# Recognition of a bacterial ABM domain-containing protein by an antibody Fv

The target, a bacterial ABM domain-containing protein: MSQPIYVTAKFRIKTEKLSEANALMQNLITKTLQNEENCISYTYLKNNNVENEFTSFEIWKDADAEANHWTTSHIAEALKQLPEMLETEPEINKWNRI

The starting Fv, with heavy (HC) and light (LC) chains each numbered sequentially: VH: EVQLVQSGAEVKKPGASVKVSCKASGYFGYPSDIYWVRQAPGQGLEWIGEIWPGNGETNFNEKFKSRATLTVDTSTSTAYLELSSLRSEDTAVYYCARMFLTSYWGQGTLVTVSS VL: DIQMTQSPSSLSASVGDRVTITCKASQNVDSKLAWFQQKPGKAPKGLIYSASSLQSGVPSRFSGSGSGTDFTLTISSLQPEDFATYYCQQDYDDPMTFGQGTKVEIK

Modelled complex:
């Protein structure tokens, strides 16, 4: 009934926190895919030209699945750790397939 | 542009309750904790508590835990602080704030408690 | 509770002066320390997060340093709009606590 929702969250990590942030991102991939049935795809990508820049690439079954993501404990925990690691506020965009 | 807009000033008698609203406008991109902080006249800042809009989980300064209630209506992007059993010492400006990397503060709501 | 003690409580300075405000935590707060500016009748405005990270839109004359228990806010060349009260705040442990404030006045 509803269309899949694509999401990107682009951000930069403080250089001295790259190792810690990588561990956080890997944990988020694992927890999201294990615990959120309606997550179709969830990963993080590194910018090949900007060492400390990343984006999530996410596919959700529908808008409700994407909204539920934000209620999860693994996201709440990540958002409490992120201020120490982030150089920039995340830029989040939501997309529909054309 | 992100703004937090709070409800107007209130005058209350001791023993009453007050409910202050805090409406987010503009695009945040993602939810973050909403903090409530107060400032008595001529005094510094005092944390009351916080609420996670994702699931409504709260964390309170123990001083206020028995009298404060925090809620969020996600459909209207509005957070609420309710403080009960008011005393004259509760006279203060009450602020809501979003504090992630960049902090955004509401304009404040003056609550005056007088007999 | 983690107590945050600012020094000085007030200071007088002229436009162009370098101003330094310190904040001492009663126990380790790592880098979970923020600085806020507040003008009379206005809400606080964030300046620095994570001890040394400048908030977007804040002039580069503001800088923060320190970790653990000892932190500093520096204004490299004071401007007329910088006369305000400054607060530090820790978010390392509950309850979140603020310093008592440092009032920067025009001389």
């Amino acid at each position: 009934m509803s269309q899949p929702i694509y999401v990107t969250a682009k951000f930069r990590i403080k250089t001295e926190k790259l190792s810690e942030a990588n561990a956080l991102m890997q944990n988020l991939i694992t927890k999201t895919l294990q615990n959120e049935e309606n997550c179709i795809s969830y990963t993080y990508l590194k910018n090949n030209n900007v060492e400390n820049e990343f984006t999530s690439f996410e596919i959700w079954k529908d808008a409700d699945a994407e909204a539920n993501h934000w209620t999860t404990s693994h996201i709440a925990e990540a958002l409490k750790q992120l201020p120490e690691m982030l150089e920039t506020e995340p830029e989040i965009n939501k997309w529909n397939r054309i | 542009e992100v703004q937090l807009v709070q409800s107007g000033a209130e005058v209350k008698k001791p023993g009453a309750s007050v409910k202050v609203s805090c409406k987010a406008s503009g695009y945040f991109g993602y939810p973050s904790d909403i903090y409530w902080v107060r400032q008595a006249p001529g005094q510094g800042l005092e944390w009351i508590g916080e609420i996670w809009p994702g699931n409504g989980e709260t964390n309170f300064n123990e001083k206020f835990k028995s009298r404060a209630t925090l809620t969020v209506d996600t459909s209207t992007s509005t957070a609420y602080l309710e403080l009960s059993s008011l005393r004259s010492e509760d006279t203060a400006v009450y602020y809501c704030a979003r504090m992630f990397l960049t902090s955004y503060w509401g304009q404040g709501t003056l609550v005056t408690v007088s007999s | 509770d983690i107590q945050m003690t600012q020094s000085p409580s007030s200071l007088s300075a002229s436009v162009g002066d370098r101003v330094t405000i310190t904040c001492k935590a009663s126990q380790n707060v790592d880098s979970k320390l923020a600085w806020f500016q507040q003008k009379p009748g206005k809400a606080p405005k964030g300046l620095i997060y994570s001890a040394s990270s400048l908030q977007s839109g804040v002039p580069s004359r503001f800088s923060g340093s320190g970790s653990g228990t000892d932190f500093t806010l520096t204004i490299s060349s004071l401007q007329p709009e910088d006369f305000a009260t400054y607060y530090c705040q820790q978010d390392y442990d509950d309850p979140m606590t603020f310093g008592q404030g440092t009032k920067v006045e025009i001389k």

All structures and binding effects described here were computed, not measured.

## 1. HC Tyr27 and Phe100

The first mutant had tryptophan in place of HC Tyr27 and valine in place of HC Phe100. In the starting design, which served as the reference, Tyr27 of CDR-H1 hydrogen-bonded to the backbone of target Ile92, while Phe100 of CDR-H3 lay against target Leu79, Leu82, Pro83 and Leu86.

Predicted binding was much weaker, and no reliable pose emerged. Valine may have been too short to cover that hydrophobic patch, although losing the tyrosine hydroxyl could also have mattered.

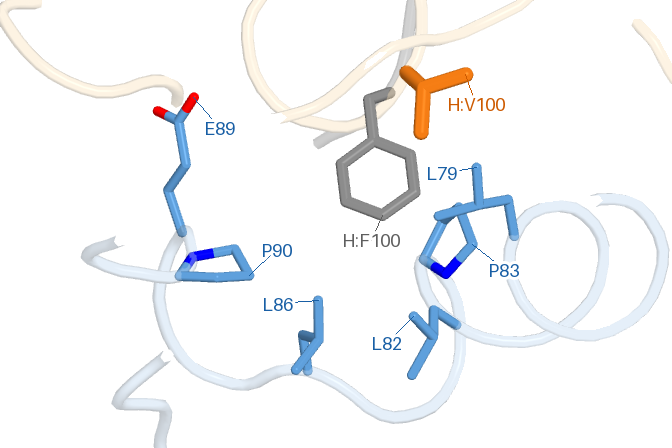
Valine in place of HC Phe100 beside target Leu79, Leu82, Pro83 and Leu86, with the old side chain gray, the new one orange and target residues blue. Only one of the repeated predictions is pictured each time, with dashes for its possible hydrogen bonds; the text counts only contacts that most of the models share.

## 2. HC Gly29 and Phe100

Arginine in place of HC Gly29, which grazed target Ile92, was combined with leucine in place of HC Phe100 at the hydrophobic patch.

The modelled interface deteriorated sharply, again leaving the pose uncertain. Both mutants so far had lost the phenyl ring, suggesting that smaller aliphatic groups substituted poorly, but each carried a second edit that could have been responsible.

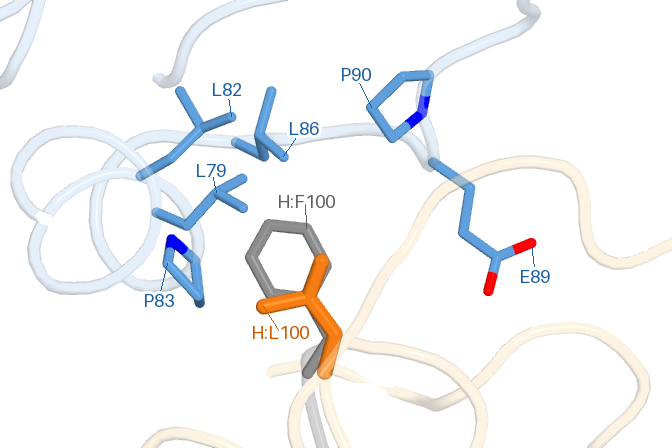
Leucine in place of HC Phe100, with target Leu79, Leu82, Pro83 and Leu86.

## 3. HC Gly29

This mutant carried only proline in place of HC Gly29, at the fringe of target Ile92.

Predicted binding was essentially unchanged, and the reference stayed. Proline, too, only brushed Ile92. The loop apparently did not need glycine's flexibility here.

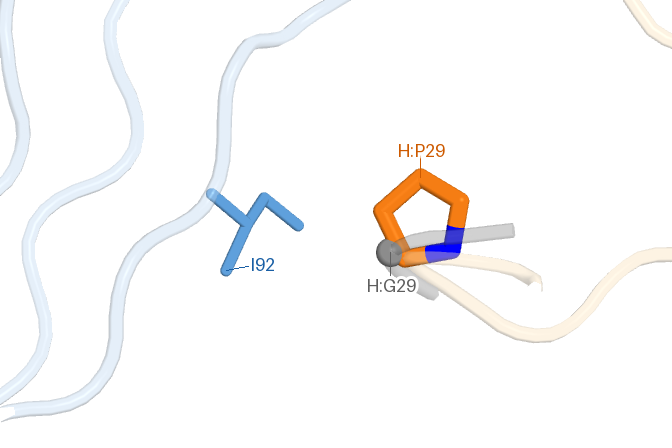
Proline in place of HC Gly29, near target Ile92.

## 4. HC Pro31 and LC Ser31

Asparagine in place of HC Pro31 accompanied leucine in place of LC Ser31. The proline in CDR-H1 rested on target Trp70; the serine in CDR-L1 made no lasting contact.

Much weaker binding was predicted, without a dependable pose. Proline both restrains a loop and offers a nonpolar face to aromatic rings, so its removal was a plausible cause, though not an isolated one.

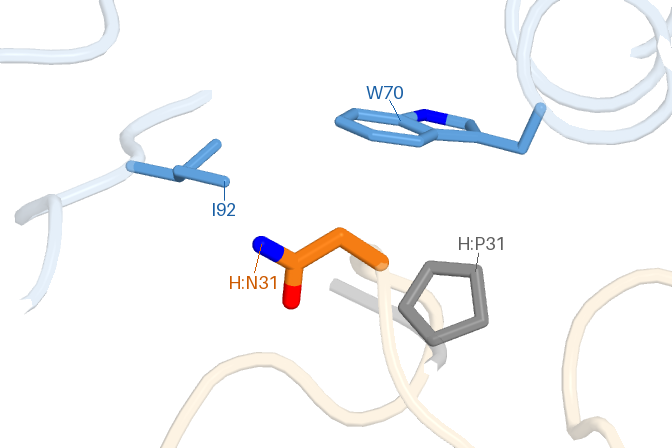
Asparagine in place of HC Pro31, with target Trp70 and Ile92.

## 5. HC Tyr30

The edit was isoleucine in place of HC Tyr30, which touched target Trp70, Pro90 and Ile92 and hydrogen-bonded to target Glu89.

The modelled interface held about level, so the edit was not kept. Isoleucine retained Trp70 and Ile92 and reached target Leu79, but gave up Pro90 and Glu89. Elsewhere, LC Lys32 gained a hydrogen bond to the backbone of target Lys80. Gains and losses seemed to cancel.

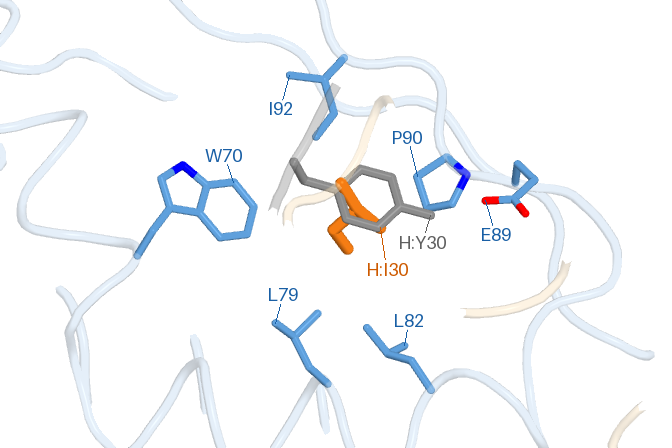
Isoleucine in place of HC Tyr30, among target Trp70, Leu79, Glu89, Pro90 and Ile92.

## 6. LC Ser31

Next came lysine in place of LC Ser31, a residue that had no persistent partner on the target.

Predicted binding hardly moved, and the reference was retained. The lysine found no partner either, despite the acidic target Glu84 nearby. A salt bridge appeared elsewhere, between HC Arg98 and target Glu89, without evident benefit.

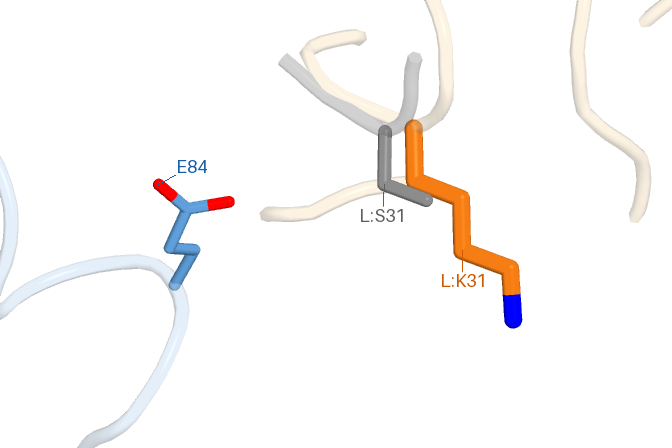
Lysine in place of LC Ser31, near target Glu84.

## 7. HC Pro31 and LC Ser31

This mutant had threonine in place of HC Pro31, the neighbor of target Trp70, and isoleucine in place of the unengaged LC Ser31.

The modelled interface deteriorated. Threonine still met Trp70, and the isoleucine stayed out of contact. HC Tyr27 gained contacts with target Glu66 and Ile92, but HC Tyr30 lost its hold on target Glu89, Pro90 and Ile92. This rearrangement suggested that proline had helped to position CDR-H1, although the LC edit could not be excluded.

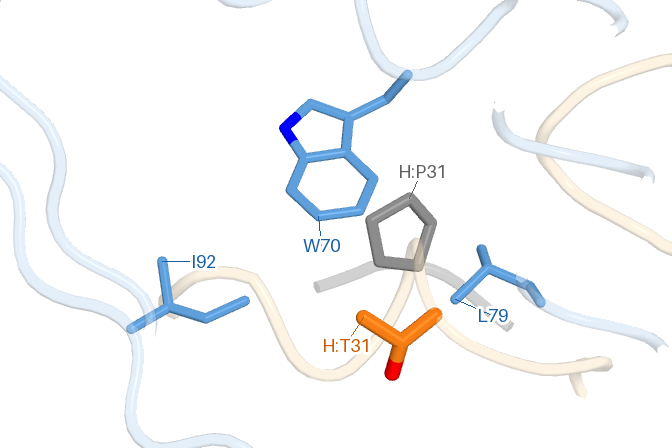
Threonine in place of HC Pro31, with target Trp70, Leu79 and Ile92.

## 8. HC Leu101

The sole edit was proline in place of HC Leu101, which in CDR-H3 contacted target Pro83, Leu86, Thr88 and Glu89.

Predicted binding became far weaker, and the Fv could not be placed with confidence. Proline lacks an amide hydrogen and restricts the backbone, so it may have distorted the stretch where neighboring HC Thr102 made a main-chain hydrogen bond to Glu89.

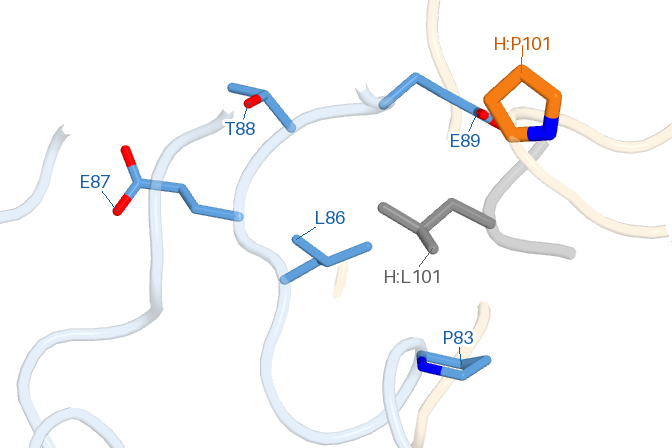
Proline in place of HC Leu101, laid onto the earlier design's pose beside target Pro83, Leu86, Thr88 and Glu89.

## 9. HC Gly54 and Leu101

Valine in place of HC Gly54 was paired with valine in place of HC Leu101. The glycine in CDR-H2 skimmed target Trp70 and Thr71, and the leucine spanned target Pro83, Leu86, Thr88 and Glu89.

The modelled interface improved, and this mutant became the reference. Val54 settled against Thr71, Val101 lay against Leu86, and LC Tyr49, a framework residue, gained a hydrogen bond to the Leu86 backbone. Filling space beside the target helix may have helped, as may a smaller residue at 101 that kept its amide hydrogen; the contributions were not separable.

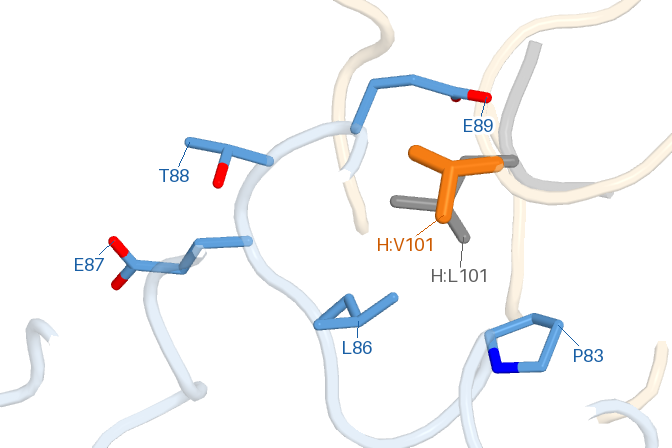
Valine in place of HC Leu101, with target Pro83, Leu86, Thr88 and Glu89.

## 10. HC Trp52

This mutant introduced histidine in place of HC Trp52. The CDR-H2 tryptophan had originally hydrogen-bonded to the backbone of target Trp70, but in the current reference it merely grazed target Ala76 and Leu79.

Predicted binding was stronger, and the edit was carried forward. Histidine restored the backbone bond, perhaps because its smaller ring fitted more easily. HC Val54, Asn55 and Tyr27 gained contact with target Ala67, Thr71 and Ile92, respectively. Meanwhile HC Tyr30 lost target Glu89 and Pro90, and HC Pro31 left Trp70.

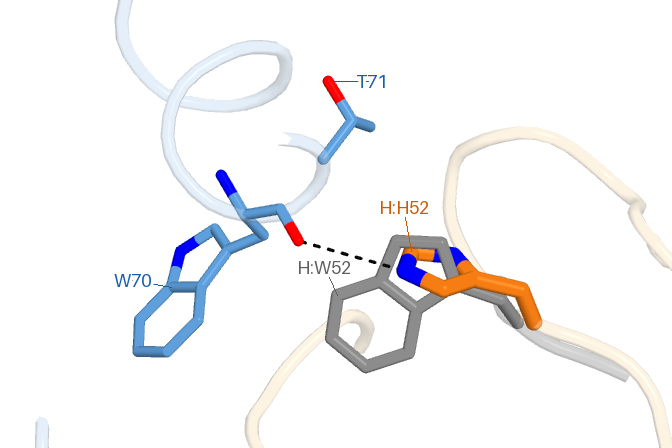
Histidine in place of HC Trp52 near target Trp70 and Thr71, with the old binder laid onto the new pose.

## 11. HC Tyr30

Isoleucine in place of HC Tyr30 was tried again, now that the tyrosine leaned only on target Trp70.

This time the modelled interface improved, giving a new reference. Isoleucine contacted target Trp70, Leu79 and Pro90. HC Pro31 moved from Leu79 back to Trp70, and HC Phe28 formed a main-chain hydrogen bond with target Ile92, while HC Tyr27 slipped off Ile92 and LC Tyr49 off target Pro83. With tyrosine's bond to target Glu89 already gone, the exchange probably cost less than in mutant 5.

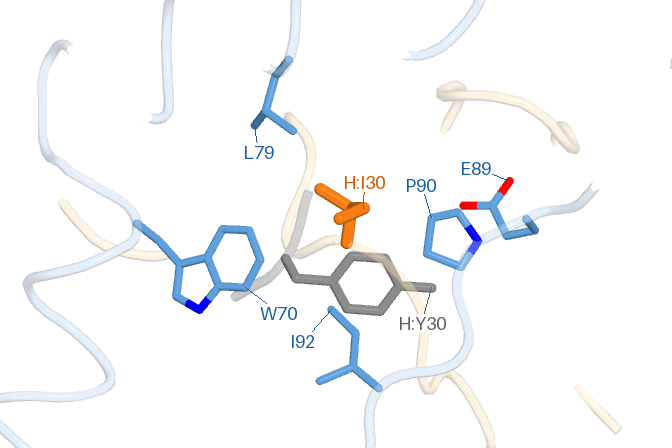
Isoleucine in place of HC Tyr30, with target Trp70, Leu79 and Pro90.

## 12. HC His52 and Val54

CDR-H2 received tyrosine in place of HC His52 and proline in place of HC Val54. The histidine bonded to the backbone of target Trp70, and the valine touched target Ala67 and Thr71.

Stronger binding was predicted, and both edits entered the reference. Tyr52 kept the hydrogen bond while adding contact with Trp70 and target Leu79, and Pro54 also lay against Trp70. Enclosing that tryptophan more fully was a likely advantage of the pair. HC Tyr27 took over from HC Phe28 in bonding to the target Ile92 backbone, and HC Arg98 formed a salt bridge with target Glu89, though CDR-H3 shed some packing against Glu89 and target Pro83.

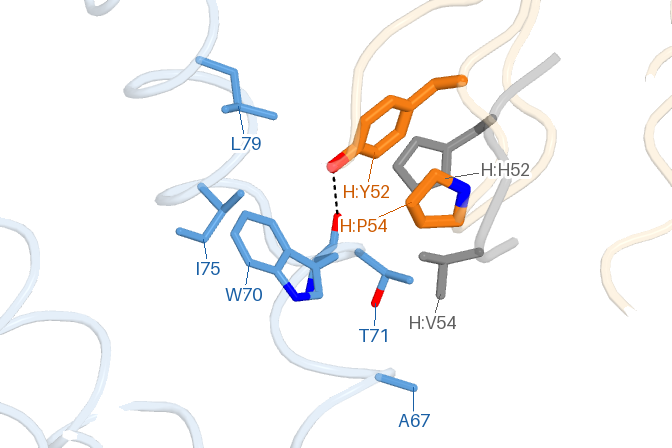
Tyrosine in place of HC His52 and proline in place of HC Val54, with target Ala67, Trp70, Thr71 and Leu79.

## 13. HC Gly29 and Ile30

Leucine in place of HC Gly29 came with leucine in place of HC Ile30. The glycine lightly touched target Pro90 and Ile92; the isoleucine engaged both, along with target Trp70 and Leu79.

Predicted binding stayed much the same, and neither edit was adopted. Leu29 reached target Glu89, while Leu30 lost Leu79. HC Phe28 gained contacts with target Ile92 and Asn93, but the HC Tyr27 hydrogen bond and HC Arg98 salt bridge disappeared. The loop appeared to have traded one set of contacts for another.

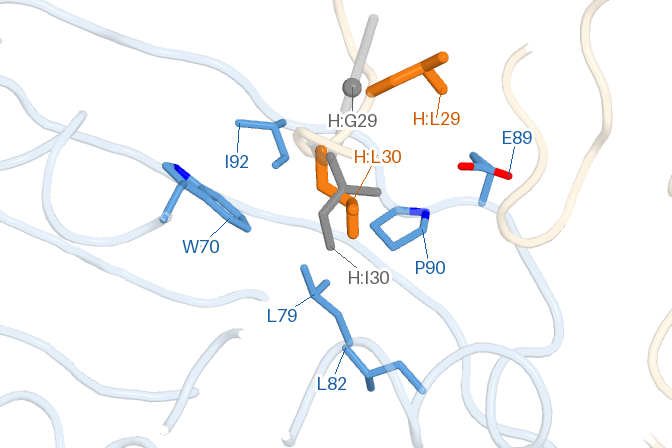
Leucine in place of both HC Gly29 and HC Ile30, with target Trp70, Leu79, Glu89, Pro90 and Ile92.

## 14. LC Gln55 and Met96

This mutant had glutamate in place of LC Gln55 in CDR-L2 and isoleucine in place of LC Met96 in CDR-L3. Neither original residue consistently touched the target.

The modelled interface was neither appreciably better nor worse, and the reference stood. The new side chains also stayed clear of the target, which probably explained the indifference.

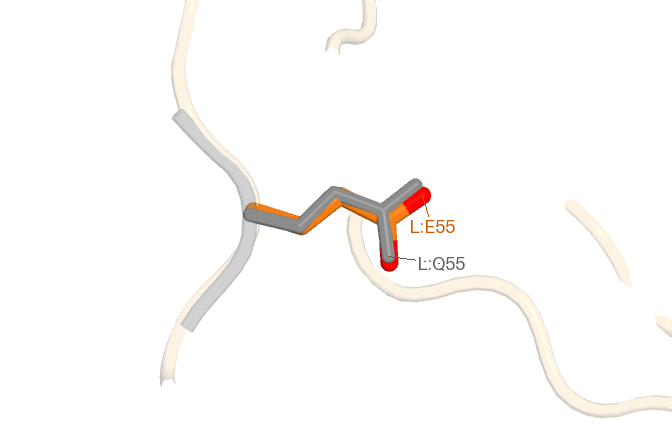
Glutamate in place of LC Gln55, with no target residue close enough to be drawn.

## 15. HC Pro31 and Tyr52

Valine in place of HC Pro31 was joined by tryptophan in place of HC Tyr52. Both old residues lay against target Trp70, and the tyrosine also bonded to its backbone and touched target Leu79.

Predicted binding was far weaker, so the edits were dropped. Both new residues preserved those contacts, and only the packing of HC Thr102 against target Glu89 was lost. The contacts did not explain so large a decline.

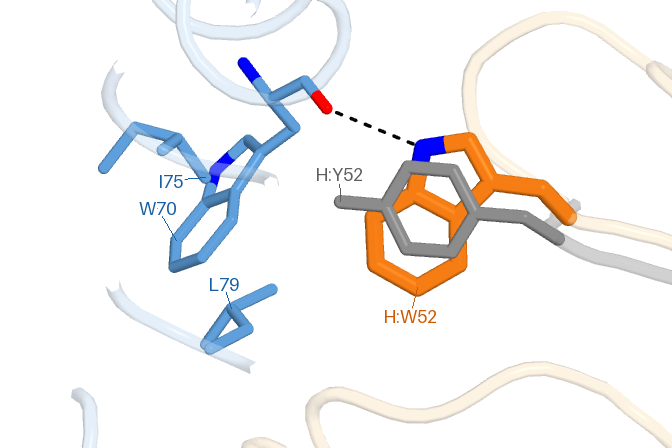
Tryptophan in place of HC Tyr52, with target Trp70, Ile75 and Leu79.

## What the target favored

The best design was mutant 12, which carried HC Ile30, Tyr52, Pro54 and Val101. Its modelled interface was confidently placed, and its predicted binding was much stronger than at the start.

Its sequence: VH: EVQLVQSGAEVKKPGASVKVSCKASGYFGIPSDIYWVRQAPGQGLEWIGEIYPPNGETNFNEKFKSRATLTVDTSTSTAYLELSSLRSEDTAVYYCARMFVTSYWGQGTLVTVSS VL: DIQMTQSPSSLSASVGDRVTITCKASQNVDSKLAWFQQKPGKAPKGLIYSASSLQSGVPSRFSGSGSGTDFTLTISSLQPEDFATYYCQQDYDDPMTFGQGTKVEIK

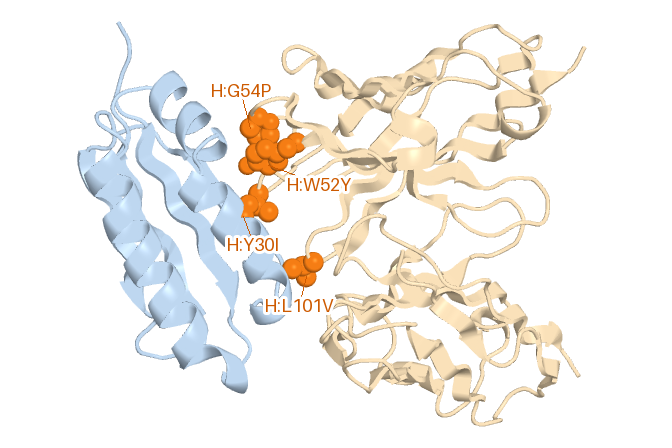
The whole final complex, with the target pale blue, the binder pale orange and side chains that differ from the start as orange spheres.

The predictions favored a close, largely nonpolar surround for target Trp70: a branched aliphatic residue at HC 30, prolines at HC 31 and 54, and at HC 52 a hydrogen-bonding ring smaller than tryptophan. Tyr52 and Pro54 were supported only as a pair. Over the target patch from Leu79 to Leu86, the favored arrangement was the broad ring of HC Phe100 beside a compact Val101.

Polar contacts completed the modelled interface. HC Arg98 and the backbone of HC Val101 and Thr102 held target Glu89, while HC Tyr27 and LC Tyr49 bonded to the backbone of target Ile92 and Leu86, respectively. LC Lys32 paired with target Glu84, and LC Ser53 with target Lys14.

The clearest thing to avoid was proline at HC 101. Every mutant lacking HC Pro31 or Phe100 also had weaker predicted binding, although each carried another edit. Changes at HC 29 and LC 31, 55 and 96 brought no predicted gain, so the predictions favored refining the heavy-chain residues around Trp70 while preserving the backbone of CDR-H3.